User: The target is the toxin CcdB from Burkholderiales: MAQFDVYTNPMADQRARIPYWLDLQSDHIAQLGSRVIIPLRTLSSMGPRIDGLQPLVTVGQQELCADVPSVASFPARLLKTPHSSIATQRHDLIAALDYLLSGF

The starting binder is this nanobody: QVQLAESGGGLVQPGGSLRLSCSASGGTFDFNFSGWYRQAPGKQRELVASILELGGVITNYADSVKGRFTISRDNVEKRVYLEMNNLKPEDTAVYYCNAHSFADGYWGQGTQVTVSS

Predicted starting complex, target first:
Amino acid sequence: MAQFDVYTNPMADQRARIPYWLDLQSDHIAQLGSRVIIPLRTLSSMGPRIDGLQPLVTVGQQELCADVPSVASFPARLLKTPHSSIATQRHDLIAALDYLLSGF
Amino acid sequence: QVQLAESGGGLVQPGGSLRLSCSASGGTFDFNFSGWYRQAPGKQRELVASILELGGVITNYADSVKGRFTISRDNVEKRVYLEMNNLKPEDTAVYYCNAHSFADGYWGQGTQVTVSS
Repeated sequence: MAQFDVYTNPMADQRARIPYWLDLQSDHIAQLGSRVIIPLRTLSSMGPRIDGLQPLVTVGQQELCADVPSVASFPARLLKTPHSSIATQRHDLIAALDYLLSGF
Repeated sequence: QVQLAESGGGLVQPGGSLRLSCSASGGTFDFNFSGWYRQAPGKQRELVASILELGGVITNYADSVKGRFTISRDNVEKRVYLEMNNLKPEDTAVYYCNAHSFADGYWGQGTQVTVSS
């Protein structure tokens, strides 16, 4: 598992609204039993996005909302084989985290 | 279904104070992120203050309100507050409560704050 790996949401009943989980945890903290996760939401399942905090990302050919304010911690054992990685889209994701944590 | 409700808005003179409150109905106020946003006529909605509980508590404020506004959360009363002191005419706006759990995010309908002599 690596930072910006994308996993199919392990909670099957949520997948229509939240198809994927995004792993934001640094690769340097591998001994922790948990990962910092944000949901990747379908645009149809949410209201207006907050510019800068909820960037758009693409997984395969699907455009999703990276809902950074909904960040949470989960046990690492819930994360199996990654579906893909969006590390190439890291710039907007890091900017959104910086906005969340630092204010502006 | 969870609904957020703001209260405590109103008309106040410059230099005055107000305390905004946000609560949830149709569920519990059990969110990792809570924030206060505001929107003045003709302007974009902006973050005023936020409180994030991720292992610890992190608060952030817009530069324009630092030192005057305080966000807090009361886990007994299940509310989020915005204490607003030394209010200025430029603080006039509709103030919105926003909160997110991992699965869901919500907005309140807003409460008007007007600062005028």

Where do they meet?

Advisor: The binder's CDR3 sits at a hydrophobic patch around target Trp21, Ile37 and Phe74, near Arg17 and Arg41. CDR1 and CDR2 cover target Pro69 to Ala72 and Leu100, while the framework meets target Ile50 and Phe104. Numbering is sequential along each chain, not by an antibody scheme. All structures and binding effects here are computed, not measured.

User: In CDR3, binder His100 packs against target Pro69 and Ser70 and hydrogen-bonds to Ser70. What does His100 to Asp do?

Advisor: It is predicted to weaken binding greatly, and the variant has no reliable pose. A short, charged side chain probably cannot replace the ring's packing.

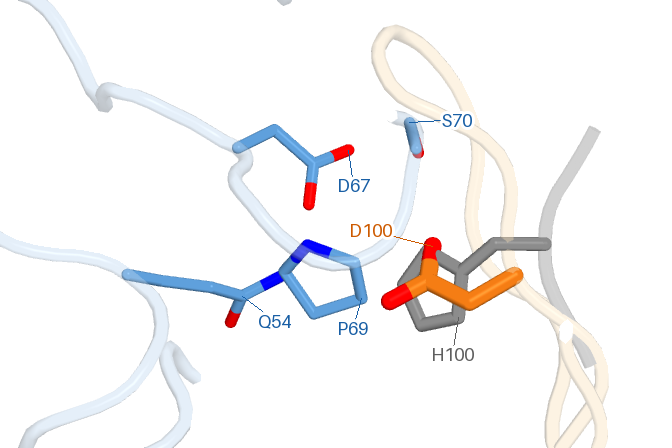
His100 to Asp, overlaid on the earlier pose, with the old side chain gray, the new one orange and target Gln54, Asp67, Pro69 and Ser70 blue. Throughout, dashed lines are the polar contacts of just the one model drawn; the text follows the consensus of the predictions, so the two can differ.

User: Binder Leu52 in CDR2 rests on target Val71 and Leu100. What about Leu52 to Ser?

Advisor: The predicted effect is negative, with an uncertain pose. Small, polar serine likely leaves those hydrophobic neighbors uncovered.

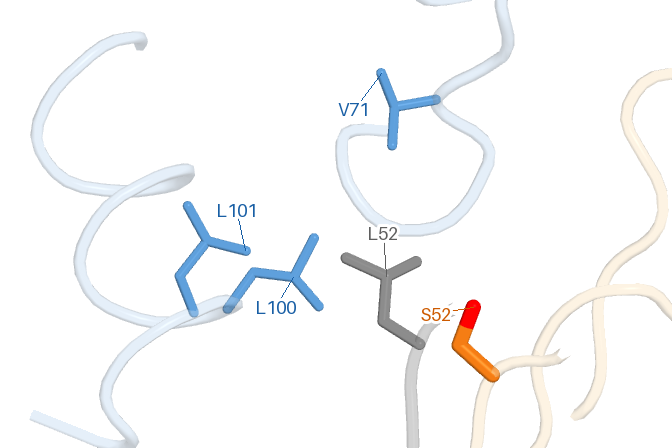
Leu52 to Ser, with target Val71, Leu100 and Leu101.

User: Binder Phe102 in CDR3 contacts target Trp21, Ile37, Ile38, Pro39, Ala72 and Phe74, and its backbone bonds to Arg41. And Phe102 to Gly?

Advisor: Predicted affinity decreases sharply, and no dependable pose emerges. Removing the ring presumably empties a hydrophobic pocket.

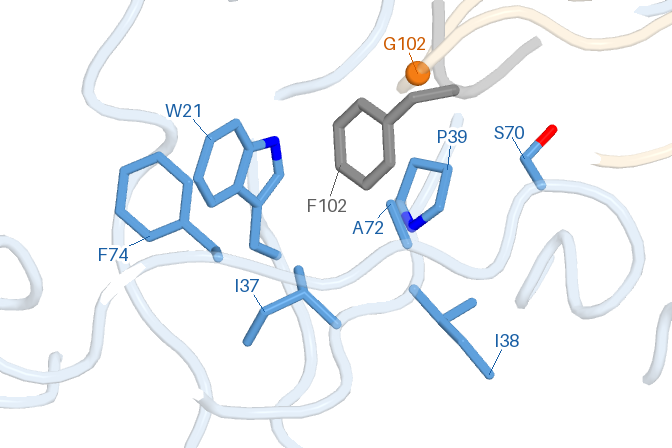
Phe102 to Gly, with target Trp21, Ile37, Pro39 and Phe74.

User: Binder Ala103 in CDR3 makes backbone hydrogen bonds to target Arg17 and Arg41. How does Ala103 to Glu fare?

Advisor: It gives a large predicted gain and becomes the running best. Glutamate keeps those bonds, and also packs against and hydrogen-bonds to target Gln14. That reach, and a negative charge near arginines, may help in this setting.

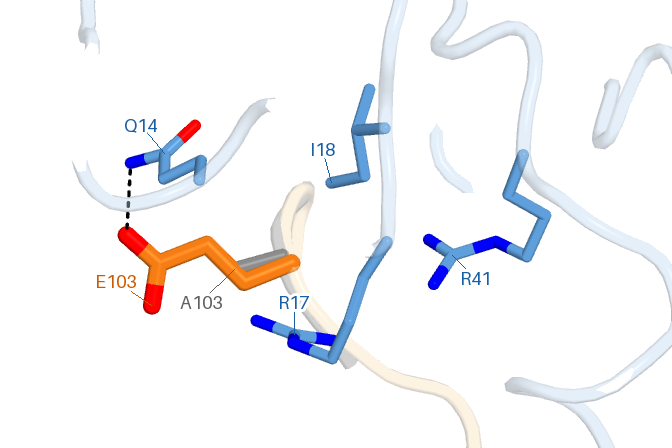
Ala103 to Glu, with target Gln14, Arg17, Ile18 and Arg41.

User: Binder Phe33 in CDR1 lies against target Pro69 and Leu100, and His100 against Pro69 and Ser70. What about Phe33 to Val with His100 to Trp?

Advisor: The pair is predicted to weaken binding severely, leaving the pose unresolved. Valine may cover too little or tryptophan may crowd the site, but their effects cannot be separated.

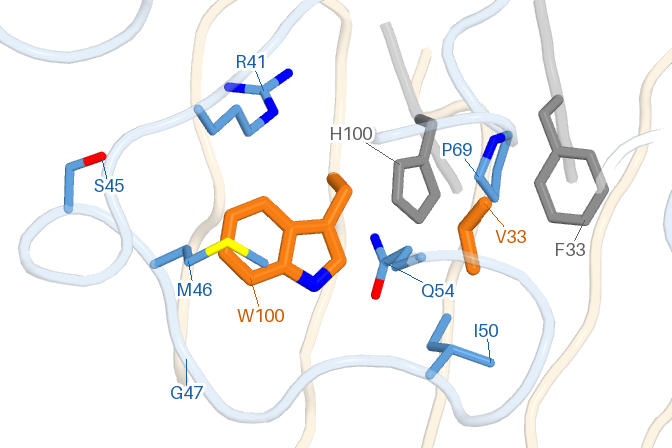
His100 to Trp and Phe33 to Val, with target Arg41, Ile50, Gln54 and Pro69.

User: Binder Leu54 in CDR2 touches target Val71, Ala72 and Ser73, and Ser101 in CDR3 bonds through its backbone to target Ser70. And Leu54 to Met with Ser101 to Gly?

Advisor: The predicted loss is large, with no trustworthy pose. Both replacements are more flexible, so either might loosen the fit.

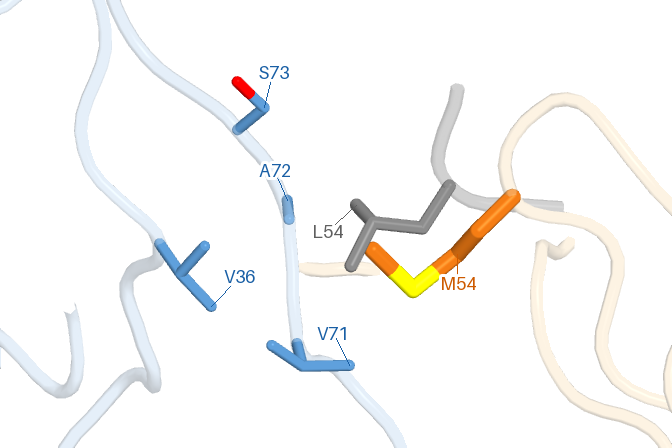
Leu54 to Met, with target Val36, Val71, Ala72 and Ser73.

User: What does binder Ser101 to Asn do, given that backbone bond to target Ser70?

Advisor: Predicted affinity increases, and the running best now carries Asn101 alongside Glu103. The same bond remains and nothing is added, so the contacts do not explain the gain.

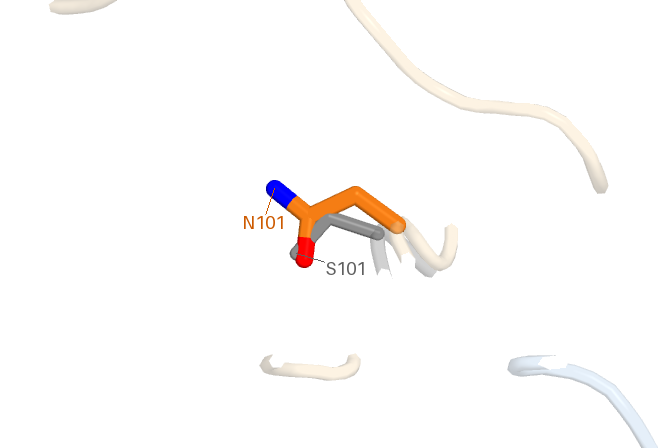
Ser101 to Asn, with no target residue near enough to draw.

User: Binder Asn32 in CDR1 hydrogen-bonds to the backbone of target Val71. What about Asn32 to His?

Advisor: The predicted effect is strongly negative. Histidine keeps the bond and adds packing on Val71, so the contacts offer no clear cause. Its bulk may fit poorly.

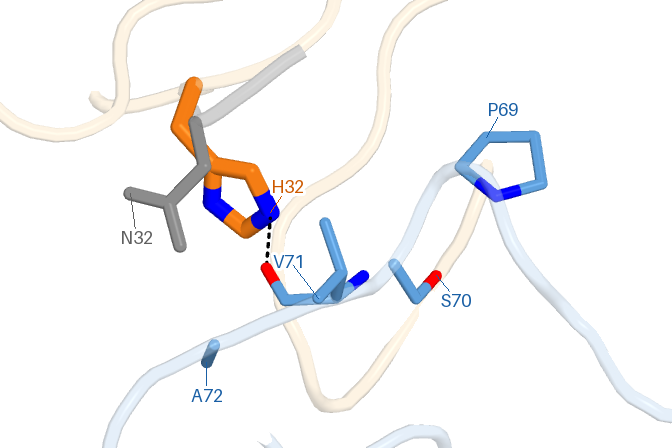
Asn32 to His, with target Pro69, Ser70, Val71 and Ala72.

User: And binder Asn32 to Lys, at that same contact with target Val71?

Advisor: A large loss is predicted, and the pose is uncertain. Like histidine, lysine may be too big here.

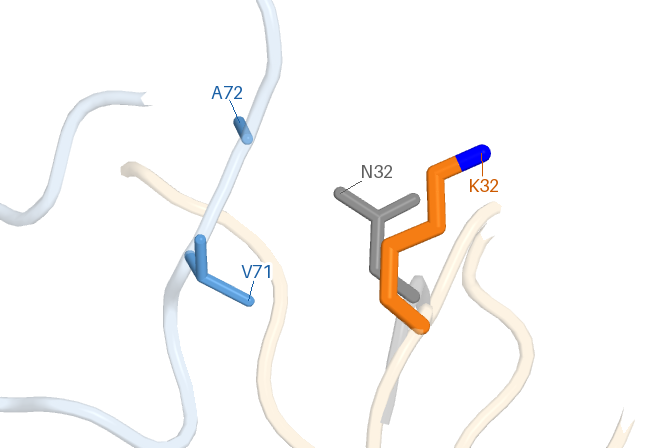
Asn32 to Lys, with target Val71 and Ala72.

User: Binder His100 meets target Pro69 and Ser70, while Glu103 meets Gln14, Arg17 and Arg41. How does His100 to Leu with Glu103 to Tyr fare?

Advisor: Predicted affinity falls steeply. Leucine touches only Pro69, and tyrosine keeps the backbone bonds and Gln14 packing but not the Gln14 hydrogen bond. Binder Asn101 gains a backbone bond to target Arg41, while binder Asn32, Leu52 and Leu54 lose target Val71. The binder may have shifted, though neither edit can be singled out.

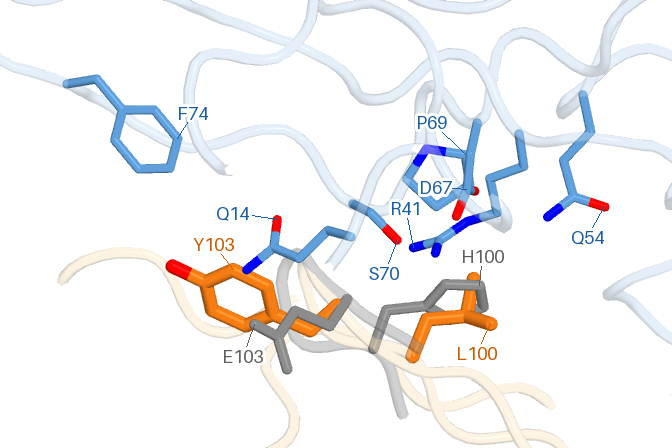
Glu103 to Tyr and His100 to Leu, with target Gln14, Arg41, Pro69 and Ser70.

User: Binder Ile58 in CDR2 only grazes target Leu101. What does Ile58 to Val do?

Advisor: Predicted binding is essentially unchanged, so the running best keeps isoleucine. Valine's contact is equally faint, suggesting this position contributes little.

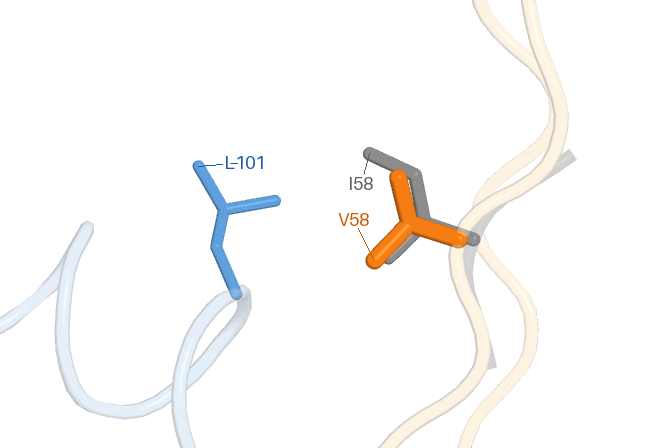
Ile58 to Val, with target Leu101.

User: Binder Phe102 fills the pocket by target Trp21 and Phe74. What about Phe102 to Thr?

Advisor: This is predicted to weaken binding greatly, and no convincing pose is found. Threonine is probably too small and polar for the pocket.

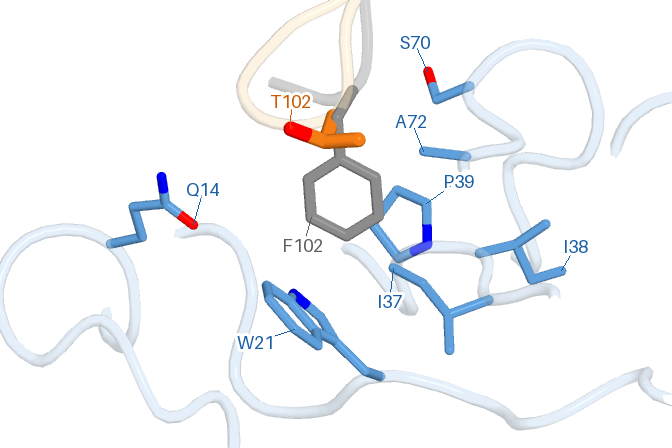
Phe102 to Thr, with target Trp21, Ile37, Ile38 and Pro39.

User: Binder Ser34 in CDR1 has no consistent target contact, and Asp104 in CDR3 forms a salt bridge with target Arg17. And Ser34 to Leu with Asp104 to Asn?

Advisor: The predicted effect is positive, and both join the running best. Leu34 also lacks steady contact, and Asn104 merely brushes target Arg17, Arg41 and Ser70. Binder Asn32 and Asn60 lose hydrogen bonds to the backbones of target Val71 and Gly103, respectively. These contacts do not account for the gain, and neither edit can take the credit alone.

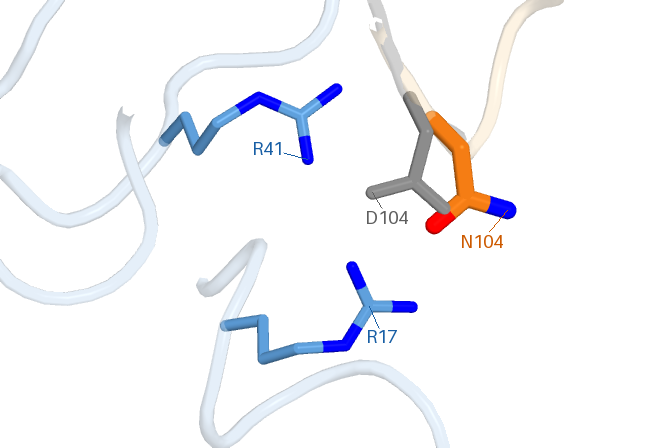
Asp104 to Asn, with target Arg17 and Arg41.

User: Binder Asn32 now skims target Val71 and Ala72, and Phe102 still occupies its pocket. What about Asn32 to Thr with Phe102 to Met?

Advisor: Predicted affinity decreases. Thr32 grazes Val71, and binder His100 gains packing on target Ser70. Met102 keeps most pocket contacts but loses target Phe74 and the Arg41 bond. Methionine may fill the pocket less well, although threonine could share the blame.

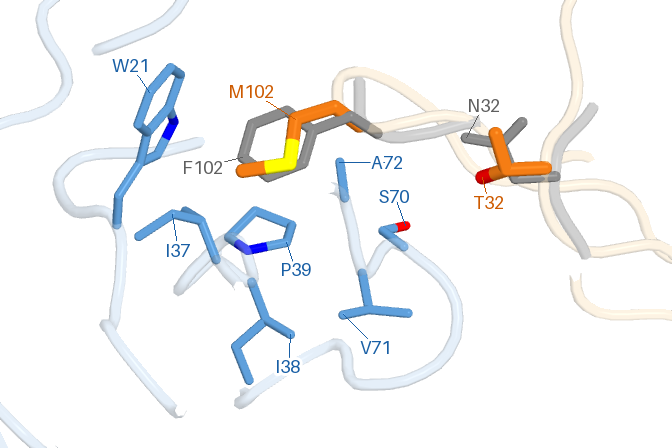
Phe102 to Met and Asn32 to Thr, with target Trp21, Ile37, Pro39 and Val71.

User: Binder Asn101 bonds to target Ser70. Glu103 packs on target Gln14, keeps its backbone bonds and now forms a salt bridge with Arg17. How does Asn101 to Thr with Glu103 to Ala fare?

Advisor: The predicted effect is neutral, and the running best stands. Both backbones keep their bonds, but the salt bridge and Gln14 contact disappear. Glutamate's earlier advantage may depend on its neighbors, or Thr101 may compensate.

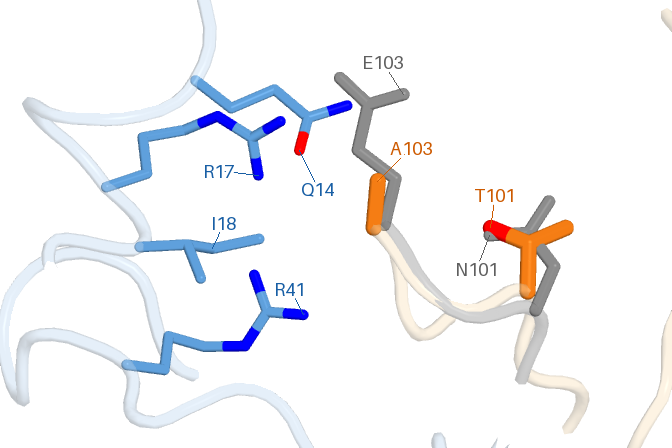
Glu103 to Ala and Asn101 to Thr, with target Gln14, Arg17, Ile18 and Arg41.

User: And binder Glu103 to Thr alone, starting from those contacts with target Gln14, Arg17 and Arg41?

Advisor: Predicted affinity holds about level, and Glu103 stays. Threonine retains the backbone bonds and packs on target Ile18 instead of Gln14. The charge appears dispensable in this background.

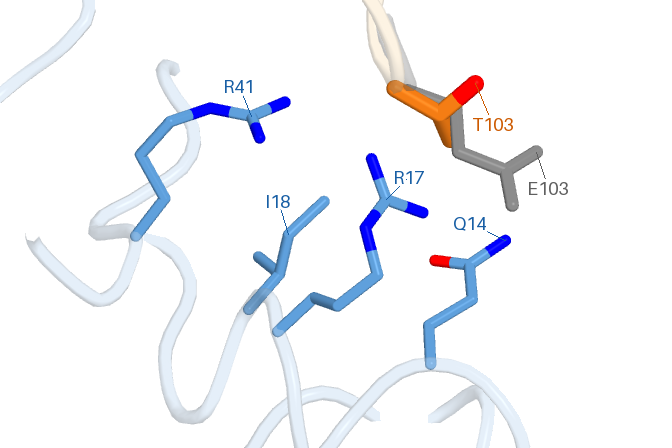
Glu103 to Thr, with target Gln14, Arg17, Ile18 and Arg41.

User: Binder Asn104 lightly touches target Arg17, Arg41 and Ser70. What does Asn104 to Gly do?

Advisor: It brings a predicted loss. Glycine grazes target Arg41, Asp67 and Ser70. Binder Asn32 regains its bond to target Val71, and His100 packs on Ser70. However, binder Phe102 loses its Arg41 bond, Glu103 its Gln14 packing and Trp107 its contact with target Pro48. Added flexibility may unsettle CDR3.

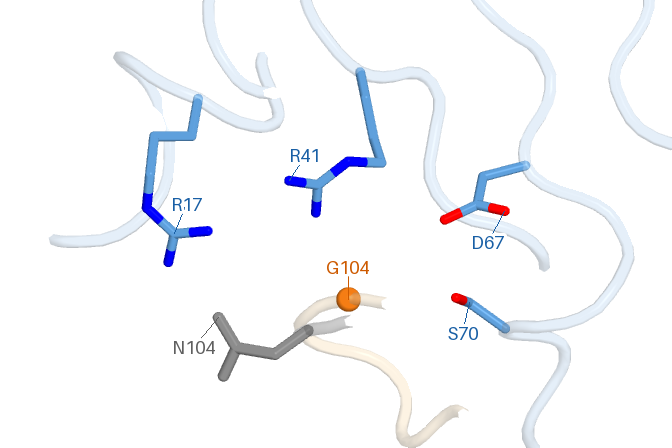
Asn104 to Gly, with target Arg17, Arg41, Asp67 and Ser70.

User: Which design is best overall?

Advisor: It carries Ser34 to Leu, Ser101 to Asn, Ala103 to Glu and Asp104 to Asn, with a large predicted gain over the start and a confidently modelled interface.

Its sequence is: QVQLAESGGGLVQPGGSLRLSCSASGGTFDFNFLGWYRQAPGKQRELVASILELGGVITNYADSVKGRFTISRDNVEKRVYLEMNNLKPEDTAVYYCNAHNFENGYWGQGTQVTVSS

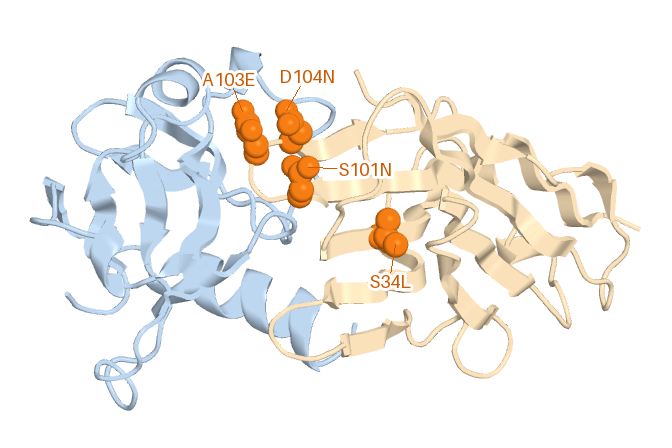
The final complex, with the target pale blue, the binder pale orange and changed side chains as orange spheres.

User: What does this target want from a binder?

Advisor: The predictions favor an aromatic ring at binder position 102 for the Trp21 pocket, histidine at 100 against target Pro69 and Ser70, and hydrophobic leucine at 52 over target Val71 and Leu100. Binder Phe33 and Leu54 extend that hydrophobic cover, though neither is tested alone. Framework Tyr37, Leu47 and Trp107 pack around target Ile50 and Phe104, but are untested.

The CDR3 backbone bonds to target Ser70, Arg17 and Arg41 appear worth preserving. Asparagine is favored at binder position 101, and glutamate at 103, where threonine does as well in the final background. Leu34 and Asn104 are favored as a pair. The predictions argue against small residues at binder positions 52 and 102, aspartate at 100, histidine or lysine at 32, and glycine at 104.